The target is a putative phage protein from Lauvirus lau218, possibly a single domain of it, and the binder is an antibody Fv.

Target sequence: MKTQKTTIQKGILKIIKQVKNSTNGNPRFIIQIGDNKPMITKADVMGYEINNKSGRNVEVETRVLYGKVMATDWA

Starting design: VH: QVQLQQPGTELVKPGASVKLSCKASGYTSTNGYMHWVKQRPGQGLEWIGHIYIRNGKTNYNEKFKRMATLTVDKSSSTAYMQLSSLTSEDSAVYYCARAEDYDDSQMNYWGQGTSVTVSS VL: EIQMTQTTSSLSASLGDRVTISCRASQDTGTPQNWYQQKPDGTVKLLIYYDILLMSGVPSRFSGSGSGTDYSLTISNLEQEDIATYFCQQWYNNRATFGGGTKLEIK

The predicted pose of the binder on its target:
């Protein structure tokens, strides 16, 4: 079994839009880190903190889940 | 990788019923939805309904509610759609497609489709 | 119930071209759009979700755009493998609705 790969993206956080909340009501956002492709946040902690970090240089953990690249946590 | 296996063809007489299968293999869990989608020859995609695999709860397009019945057998990882009282208008390819429970609107993985032919 | 309209049912283009496929919702639902690719052999794949996000493994020459009622799928540097029918889709009021599809051919 291969371990789930975590990749780090570093750059200026841009919030593109807020999308429908997760099943548990946590906010989700489409974001872009620097010049990387946009991605969706996995719900929870990131969704609640993301507005405070908009426009700042951040480090974000990413994973591929269900064929989708997701931001999973702050690095 | 999730794979959804459907039989290639089914021949059915008018007025009869057919039960179409969709077997999931690879990485699967019961925390997902199985969608069913109709496509008549040369036509677009038409949503029939979905079923939540863990508890069997169904949600139907009203157009198909009187003829389609969705079920799931968790022990065999197989979803089923029974179509009843078939007419030639029901000749089509029928796809199953899996969505994950975090967003039931996104059909992540599709079967190859079953071609149903209703002929006398 | 909403309608999803792809006014162009068939589109012919050359290798290397940039093509844009349009999709219009009958009302602004506030819900995101997905795009699916159906190859000539019937194989269907989710291509784009949440309007603009690419499924892993989808080439970067594919892009989504739009908001409100008007949405587009753009394919840059068209390749032979892009021959397919493309469907937009929204989820609203507990049901999925697909556009009529746009068949892309290489001339």

Numbering is sequential along each chain, and binder residues are labelled heavy or light. All structures and effects are computed, with each effect coming from a comparison of predicted interfaces and none from measurement.

The starting design sits on the target mainly through two loops. In CDR-L2, light Tyr50, Ile52 and Leu53 cover a largely nonpolar patch formed by target Ile16, Val19, Ile30, Pro38, Met39 and Ile40. Light Asp51 pairs with target Lys17, while light Tyr49 (framework), Met55 and Ser56 meet target Gly67 and Lys68. Heavy CDR-H3 reaches target Thr23, Tyr66, Lys68 and Met70. Each candidate derives from the parent, the best design so far.

## Candidate 1

The likely effect of heavy p.Tyr27Phe with light p.Ser56Gln is that binding gets neither stronger nor weaker. Heavy position 27 makes no stable contact in either form. Light Gln56 adds contact with target Val64 and keeps the backbone hydrogen bond to target Gly67, which needs no particular side chain. The parent is retained.

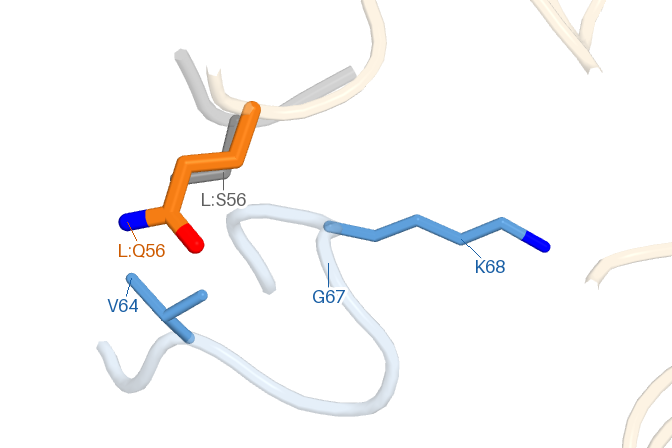
Light p.Ser56Gln beside target Val64, Gly67 and Lys68, with the old side chain gray, the new one orange and target residues blue. These views use one predicted model apiece and draw its polar contacts as dashes; some don't hold up in repeat predictions, and the text doesn't count them.

## Candidate 2

The light p.Tyr50Met, p.Leu54Tyr and p.Ser56Tyr variant looks, as modelled, like neither a better nor a worse binder than the parent. Light Met50 covers target Val19 and Ile40 as tyrosine does, suggesting that a ring is not essential. Light position 54 still only grazes target Lys37, and light Tyr56 adds contact with target Val64. The mutations are dropped.

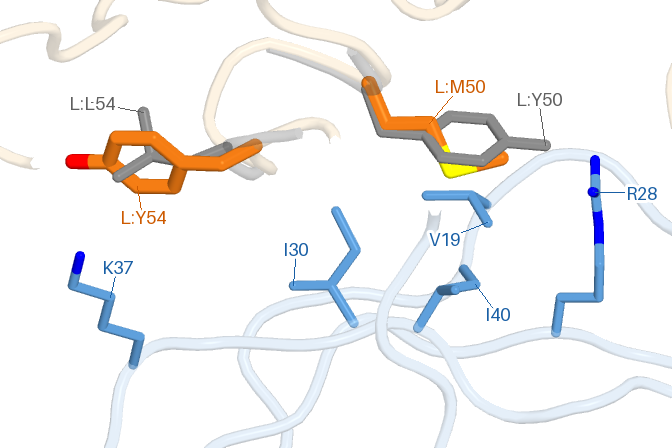
Light p.Tyr50Met and p.Leu54Tyr near target Val19, Lys37 and Ile40.

## Candidate 3

In this binder, light p.Tyr49Leu, p.Tyr50Leu and p.Leu53Arg sharply reduce predicted binding. The complex cannot be placed reliably, so the new contacts are unknown. Light Leu53 ordinarily rests on target Ile30, Pro38, Met39 and Ile40, where a long, charged arginine is plausibly a poor fit. The parent stands.

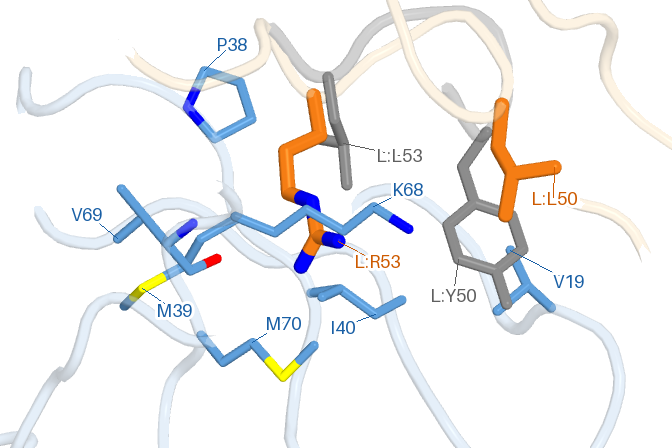
Light p.Leu53Arg and p.Tyr50Leu overlaid on the parent's pose, near target Val19, Pro38, Met39 and Ile40.

## Candidate 4

The expected effect of heavy p.Asp101Thr with light p.Leu53Thr is that binding gets much weaker, and no dependable pose emerges. Heavy Asp101 bonds to target Thr23 through its backbone, which threonine could also do. Suspicion therefore leans toward the hydroxyl introduced on the nonpolar patch at light position 53, though neither mutation is isolated. Neither is kept.

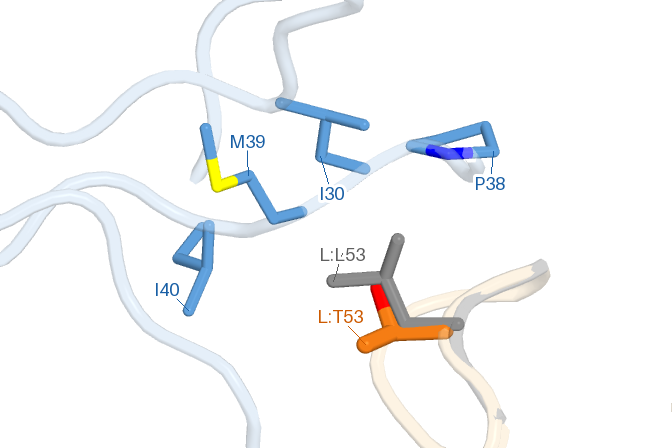
Light p.Leu53Thr overlaid on the parent's pose, with target Ile30, Pro38, Met39 and Ile40.

## Candidate 5

The variant with heavy p.Tyr109Arg and light p.Tyr49Lys and p.Tyr50Gly looks like a far worse binder than the parent in the prediction. Its placement is uncertain. Glycine removes the side chain covering target Val19 and Ile40, and both new positive charges may be repelled by target Lys68. The candidate is discarded.

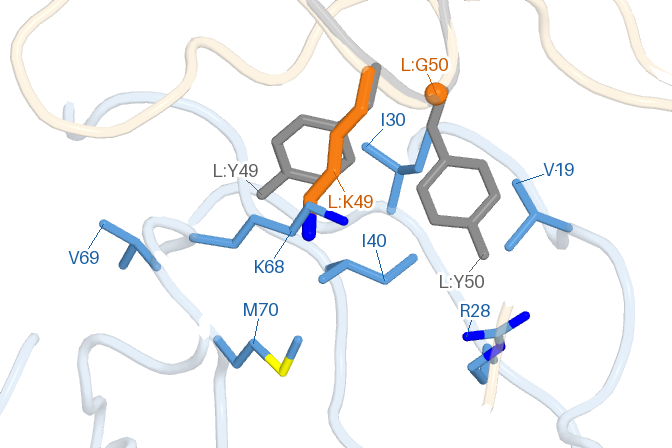
Light p.Tyr50Gly and p.Tyr49Lys overlaid on the parent's pose, near target Val19, Ile40 and Lys68.

## Candidate 6

Heavy p.Tyr102Ile and p.Asp103Asn, with light p.Asp51Tyr, do not appreciably alter predicted binding. Heavy Ile102 exchanges target Tyr66, Lys68 and Met70 for Thr23, and light Tyr51 forfeits the salt bridge to target Lys17. Meanwhile, heavy Asn103 bonds to the backbone of target Asn21 and Ser22, and heavy Asp104 pairs with target Arg28 and Lys68. Gains and losses appear to cancel, and the parent remains.

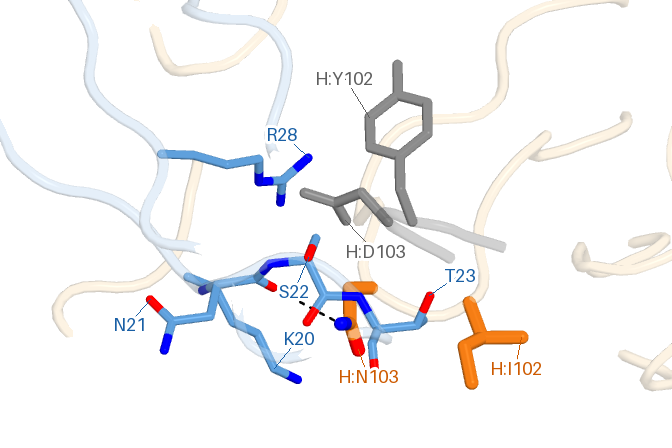
Heavy p.Tyr102Ile and p.Asp103Asn near target Lys20 to Thr23 and Arg28, with the parent overlaid on the new pose.

## Candidate 7

The likely effect of heavy p.Glu100Arg with p.Tyr109Leu is that binding stays about the same. Heavy position 100 lies against target Tyr66 with either charge, suggesting a contact that is not electrostatic. Heavy Leu109 gives up only marginal contacts, and heavy Asn108 loses its hydrogen bond to target Lys68. Neither mutation is carried forward.

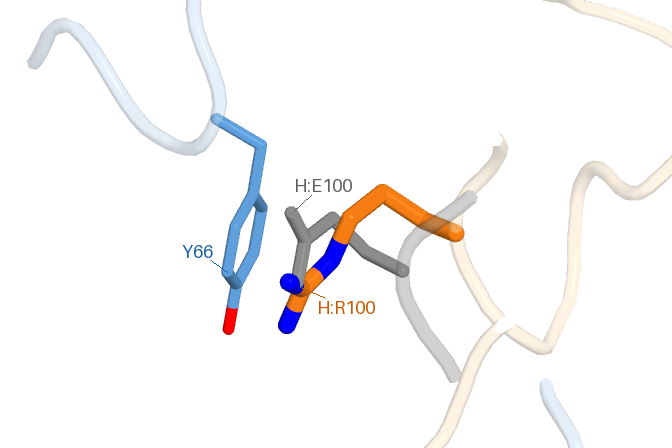
Heavy p.Glu100Arg beside target Tyr66.

## Candidate 8

The light p.Tyr50Gln, p.Leu53Met and p.Met55Tyr variant is predicted to be a much worse binder than the parent, and its pose is unresolved. Glutamine brings a polar amide to target Val19 and Ile40, methionine replaces a branched side chain with a longer one, and tyrosine adds bulk by target Gly67 and Lys68. Any could be responsible, and all are dropped.

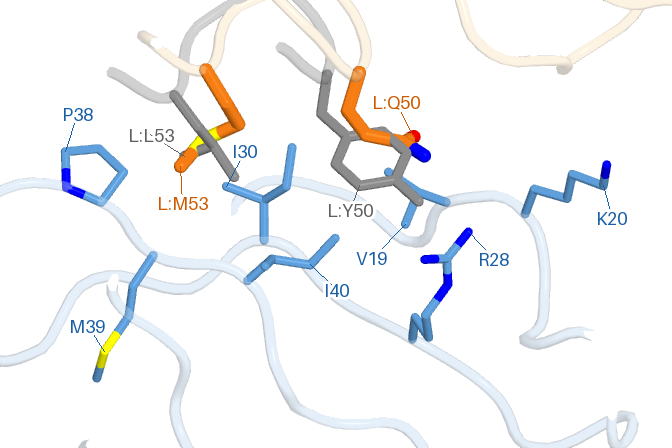
Light p.Leu53Met and p.Tyr50Gln near target Val19, Ile30, Pro38, Met39 and Ile40.

## Candidate 9

In this binder, heavy p.Asp103Tyr and p.Tyr109Phe with light p.Ile52Gly greatly reduce computed binding. No trustworthy pose results. The two heavy positions contribute little contact in the parent, whereas light Ile52 covers target Ile16, Ile30 and Pro38. Losing that side chain is a plausible cause, although the new ring at heavy position 103 may also interfere. The parent stands.

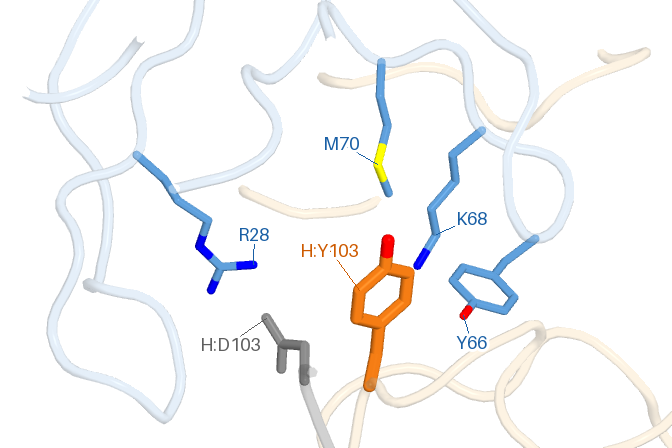
Heavy p.Asp103Tyr overlaid on the parent's pose, near target Arg28, Tyr66, Lys68 and Met70.

## Candidate 10

The predicted effect of light p.Tyr49Trp, p.Asp51Glu and p.Leu53Tyr is that binding gets far weaker. The binder's position is poorly defined. Glutamate preserves the charge facing target Lys17, but the larger rings at light positions 49 and 53 may crowd target Lys68 and the nonpolar patch. None is kept.

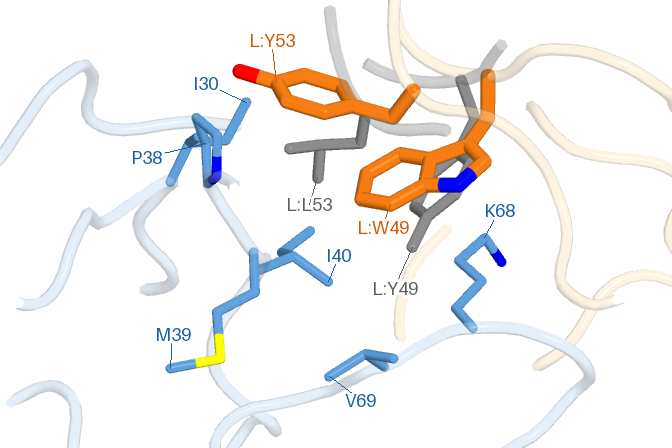
Light p.Leu53Tyr and p.Tyr49Trp overlaid on the parent's pose, near target Ile30, Pro38, Ile40 and Lys68.

## Candidate 11

The variant with heavy p.Tyr102Phe and p.Tyr109Ser and light p.Tyr49Leu looks about equal to the parent in modelled binding. Heavy Phe102 lacks the hydroxyl to bond with target Lys68, but adds contact with target Arg28 and Ile40. Heavy Ser109 makes no lasting contact. Light Leu49 still rests against target Lys68, suggesting that this mutation alone does not explain candidate 3. The parent is retained.

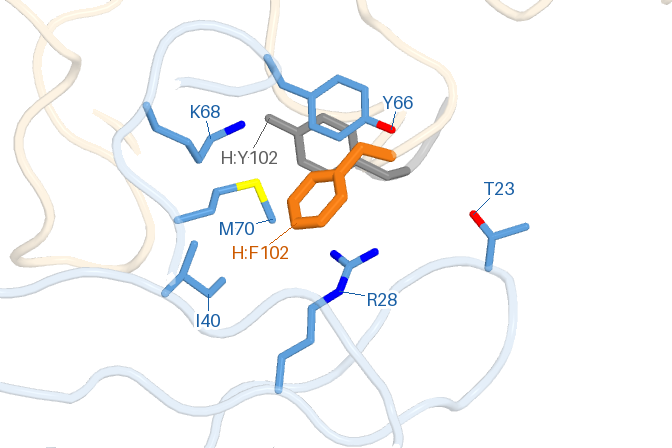
Heavy p.Tyr102Phe among target Arg28, Ile40, Tyr66, Lys68 and Met70.

## Candidate 12

In this binder, heavy p.Tyr102Leu with light p.Ser56Pro boosts predicted binding. Heavy Leu102 leaves target Tyr66, Lys68 and Met70, and its backbone bonds to target Arg28. Light Pro56, having no amide hydrogen, touches target Gly67 without the backbone bond. The pose shifts, bringing light Gly66 to target Lys17 and light Trp91 to target Ser22. The gain may come from this resettling, and the candidate becomes the parent.

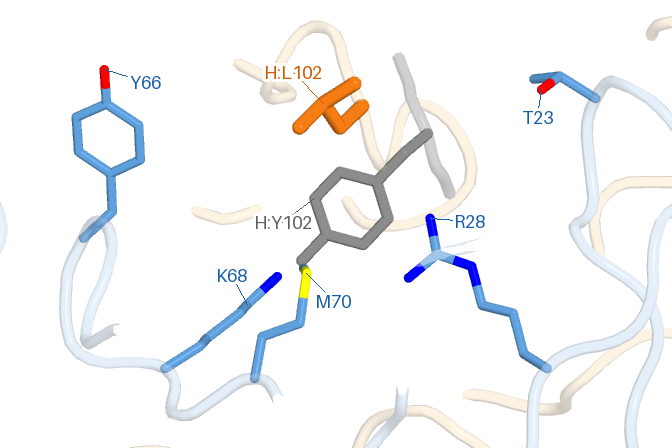
Heavy p.Tyr102Leu near target Thr23, Arg28, Tyr66, Lys68 and Met70.

## Candidate 13

The likely effect of heavy p.Ser105Gly and p.Tyr109Phe with light p.Tyr50Phe is that binding gets weaker. In the new parent, heavy Ser105 hydrogen-bonds to target Ser22 and light Tyr50 to target Arg28. Both bonds vanish with the hydroxyls, and a pose shift removes the light Gly66 and Trp91 contacts. Closer contact of heavy Phe109 with target Tyr66, and of heavy Asp103 with target Thr23, apparently does not compensate. The mutations are dropped.

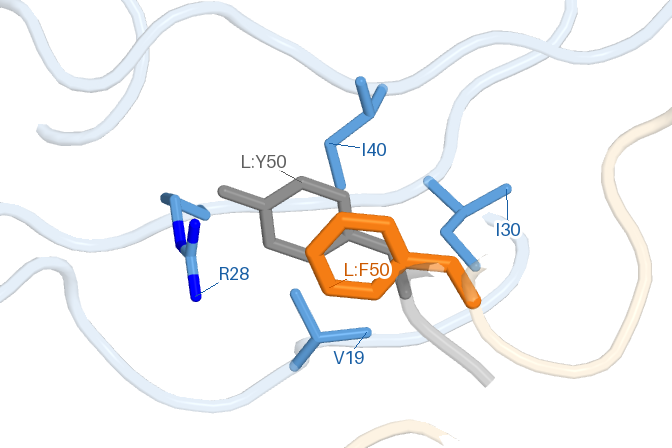
Light p.Tyr50Phe with target Val19, Arg28, Ile30 and Ile40.

## Candidate 14

The variant with heavy p.Leu102Asn and p.Asp103Phe and light p.Tyr49Val looks like a far worse binder than the parent, as modelled. It has no reliable placement. Phenylalanine cannot keep the salt bridge that heavy Asp103 now forms with target Arg28, and valine may be too short to reach target Lys68. The parent stands.

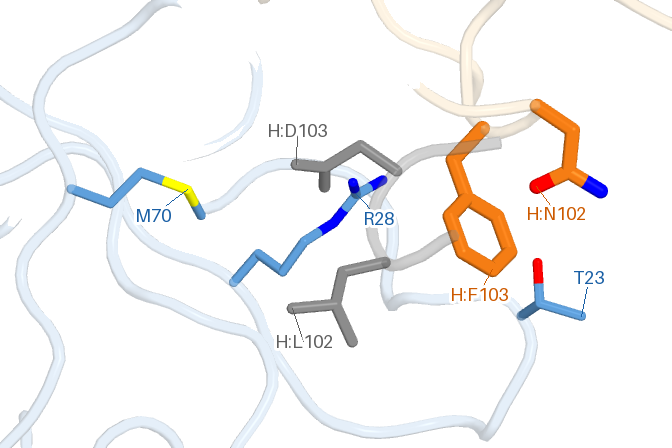
Heavy p.Asp103Phe and p.Leu102Asn near target Thr23, Arg28 and Met70.

## Candidate 15

Heavy p.Asp104His, with light p.Thr29Ser and p.Leu53Pro, strongly reduces predicted binding and leaves the pose uncertain. Heavy Asp104 and light Thr29 only brush the target in the parent, while light Leu53 lies on target Pro38, Met39 and Ile40. Proline could distort CDR-L2 there, although losing an acidic residue may also matter. None is kept.

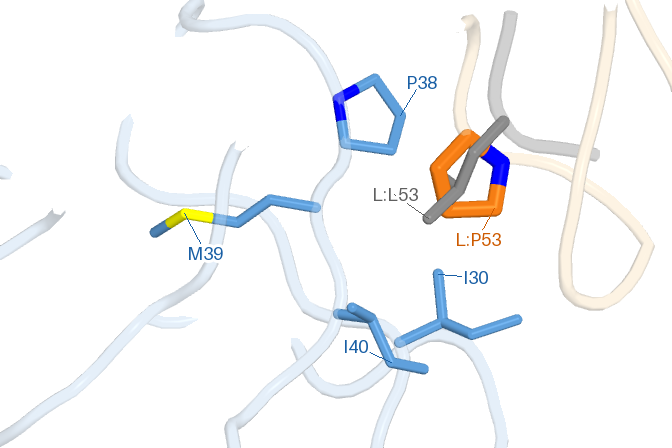
Light p.Leu53Pro with target Ile30, Pro38, Met39 and Ile40.

## Candidate 16

The expected effect of heavy p.Leu102Glu and p.Ser105Gly with light p.Pro56Ser is that binding gets stronger. Heavy Glu102 meets target Ser22 and bonds to the backbone of target Thr23, while light Ser56 restores the backbone bond to target Gly67. As the pose shifts, heavy Asp101 engages target Thr23 and heavy Asp104 pairs with target Lys20. Heavy Gly105 again loses the bond to target Ser22, so that loss is evidently tolerable here. All three mutations pass into the new parent.

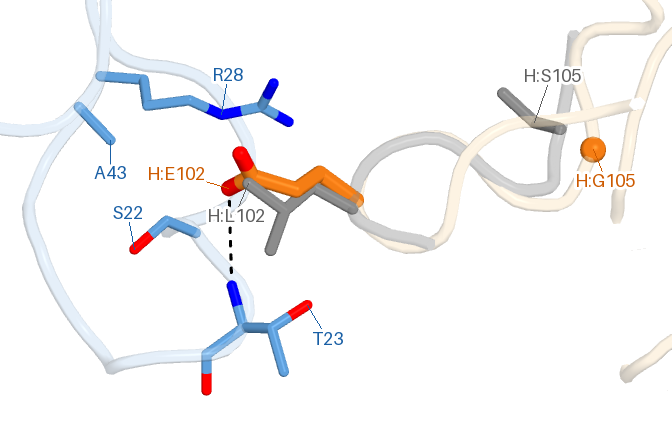
Heavy p.Leu102Glu and p.Ser105Gly near target Ser22, Thr23 and Arg28, with the previous design overlaid on the new pose.

## Candidate 17

The heavy p.Arg54Gly, p.Glu102Lys and p.Asp103Glu variant looks like a much worse binder than the parent in the prediction. Heavy position 54 has no stable contact either way. Heavy Lys102 scarcely reaches target Thr23, and heavy Glu103 keeps the salt bridge to target Arg28 but loses that to Lys68. The heavy Asp101 and Asp104 contacts also disappear. Charge reversal beside a basic surface plausibly unsettles the loop, and the parent is retained.

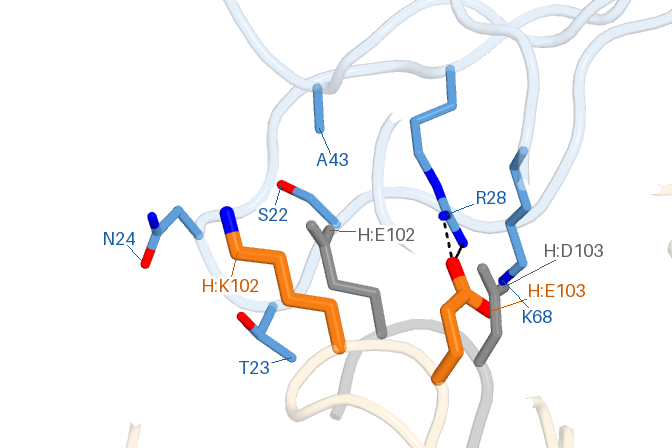
Heavy p.Glu102Lys and p.Asp103Glu near target Ser22, Thr23, Arg28 and Lys68.

## Candidate 18

In this binder, heavy p.Arg54Gly and p.Asp101Glu with light p.Leu53Val boost predicted binding. Heavy Gly54 remains off the interface, and heavy Glu101 touches target Thr23 without the earlier hydrogen bond. Light Val53 keeps target Ile30 and Met39 but releases Pro38 and Ile40. Elsewhere, light Tyr49 reaches target Ile40, light Ser60 bonds to target Lys37, and heavy Glu102 pairs with target Arg28. The compact, nonpolar valine may permit closer seating, though no mutation is isolated. All three are kept.

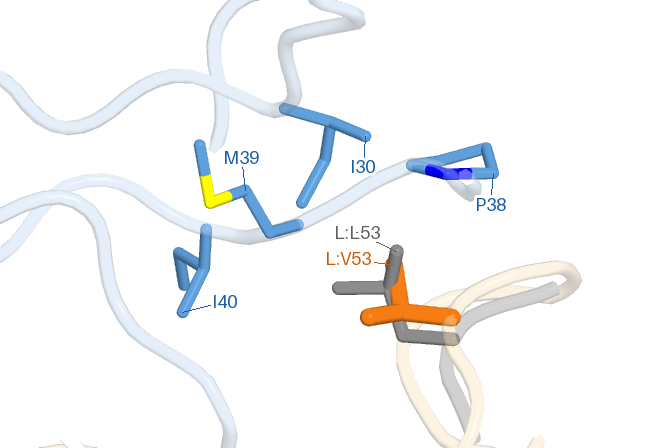
Light p.Leu53Val with target Ile30, Pro38, Met39 and Ile40.

## Final design

Candidate 18 is the best design overall, with a confidently modelled interface and far better predicted binding than the start. Its net mutations are heavy p.Arg54Gly, p.Asp101Glu, p.Tyr102Glu and p.Ser105Gly, and light p.Leu53Val.

Final sequence: VH: QVQLQQPGTELVKPGASVKLSCKASGYTSTNGYMHWVKQRPGQGLEWIGHIYIGNGKTNYNEKFKRMATLTVDKSSSTAYMQLSSLTSEDSAVYYCARAEEEDDGQMNYWGQGTSVTVSS VL: EIQMTQTTSSLSASLGDRVTISCRASQDTGTPQNWYQQKPDGTVKLLIYYDIVLMSGVPSRFSGSGSGTDYSLTISNLEQEDIATYFCQQWYNNRATFGGGTKLEIK

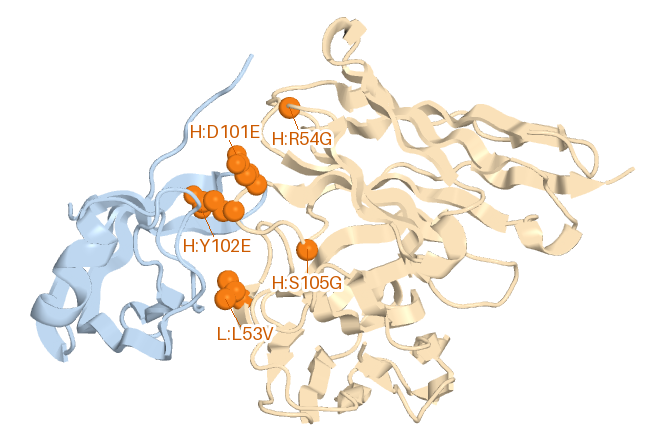
The final complex, with the target pale blue, the binder pale orange and side chains that differ from the start as orange spheres.

The predictions favor nonpolar cover from CDR-L2 over the target patch around Ile30 and Ile40. Light position 53 suits leucine or valine; every candidate with arginine, threonine, methionine, tyrosine or proline there fares far worse, though always alongside other mutations. Light Ile52 is best retained. Light position 50 accepts methionine, but tyrosine also offers a hydrogen bond to target Arg28. Light position 49 suits tyrosine or leucine against target Lys68, and light position 56 is permissive, with serine preserving the backbone bond to target Gly67.

They also favor an acidic CDR-H3 facing target Lys20, Arg28 and Lys68, with glutamate at heavy position 102 and aspartate at heavy 103 and 104, complemented by light Asp51 at target Lys17. The changes to avoid, by these predictions, are positive charge at heavy position 102, aromatic bulk at heavy 103, and glycine or polar replacements at the CDR-L2 positions that cover the nonpolar patch.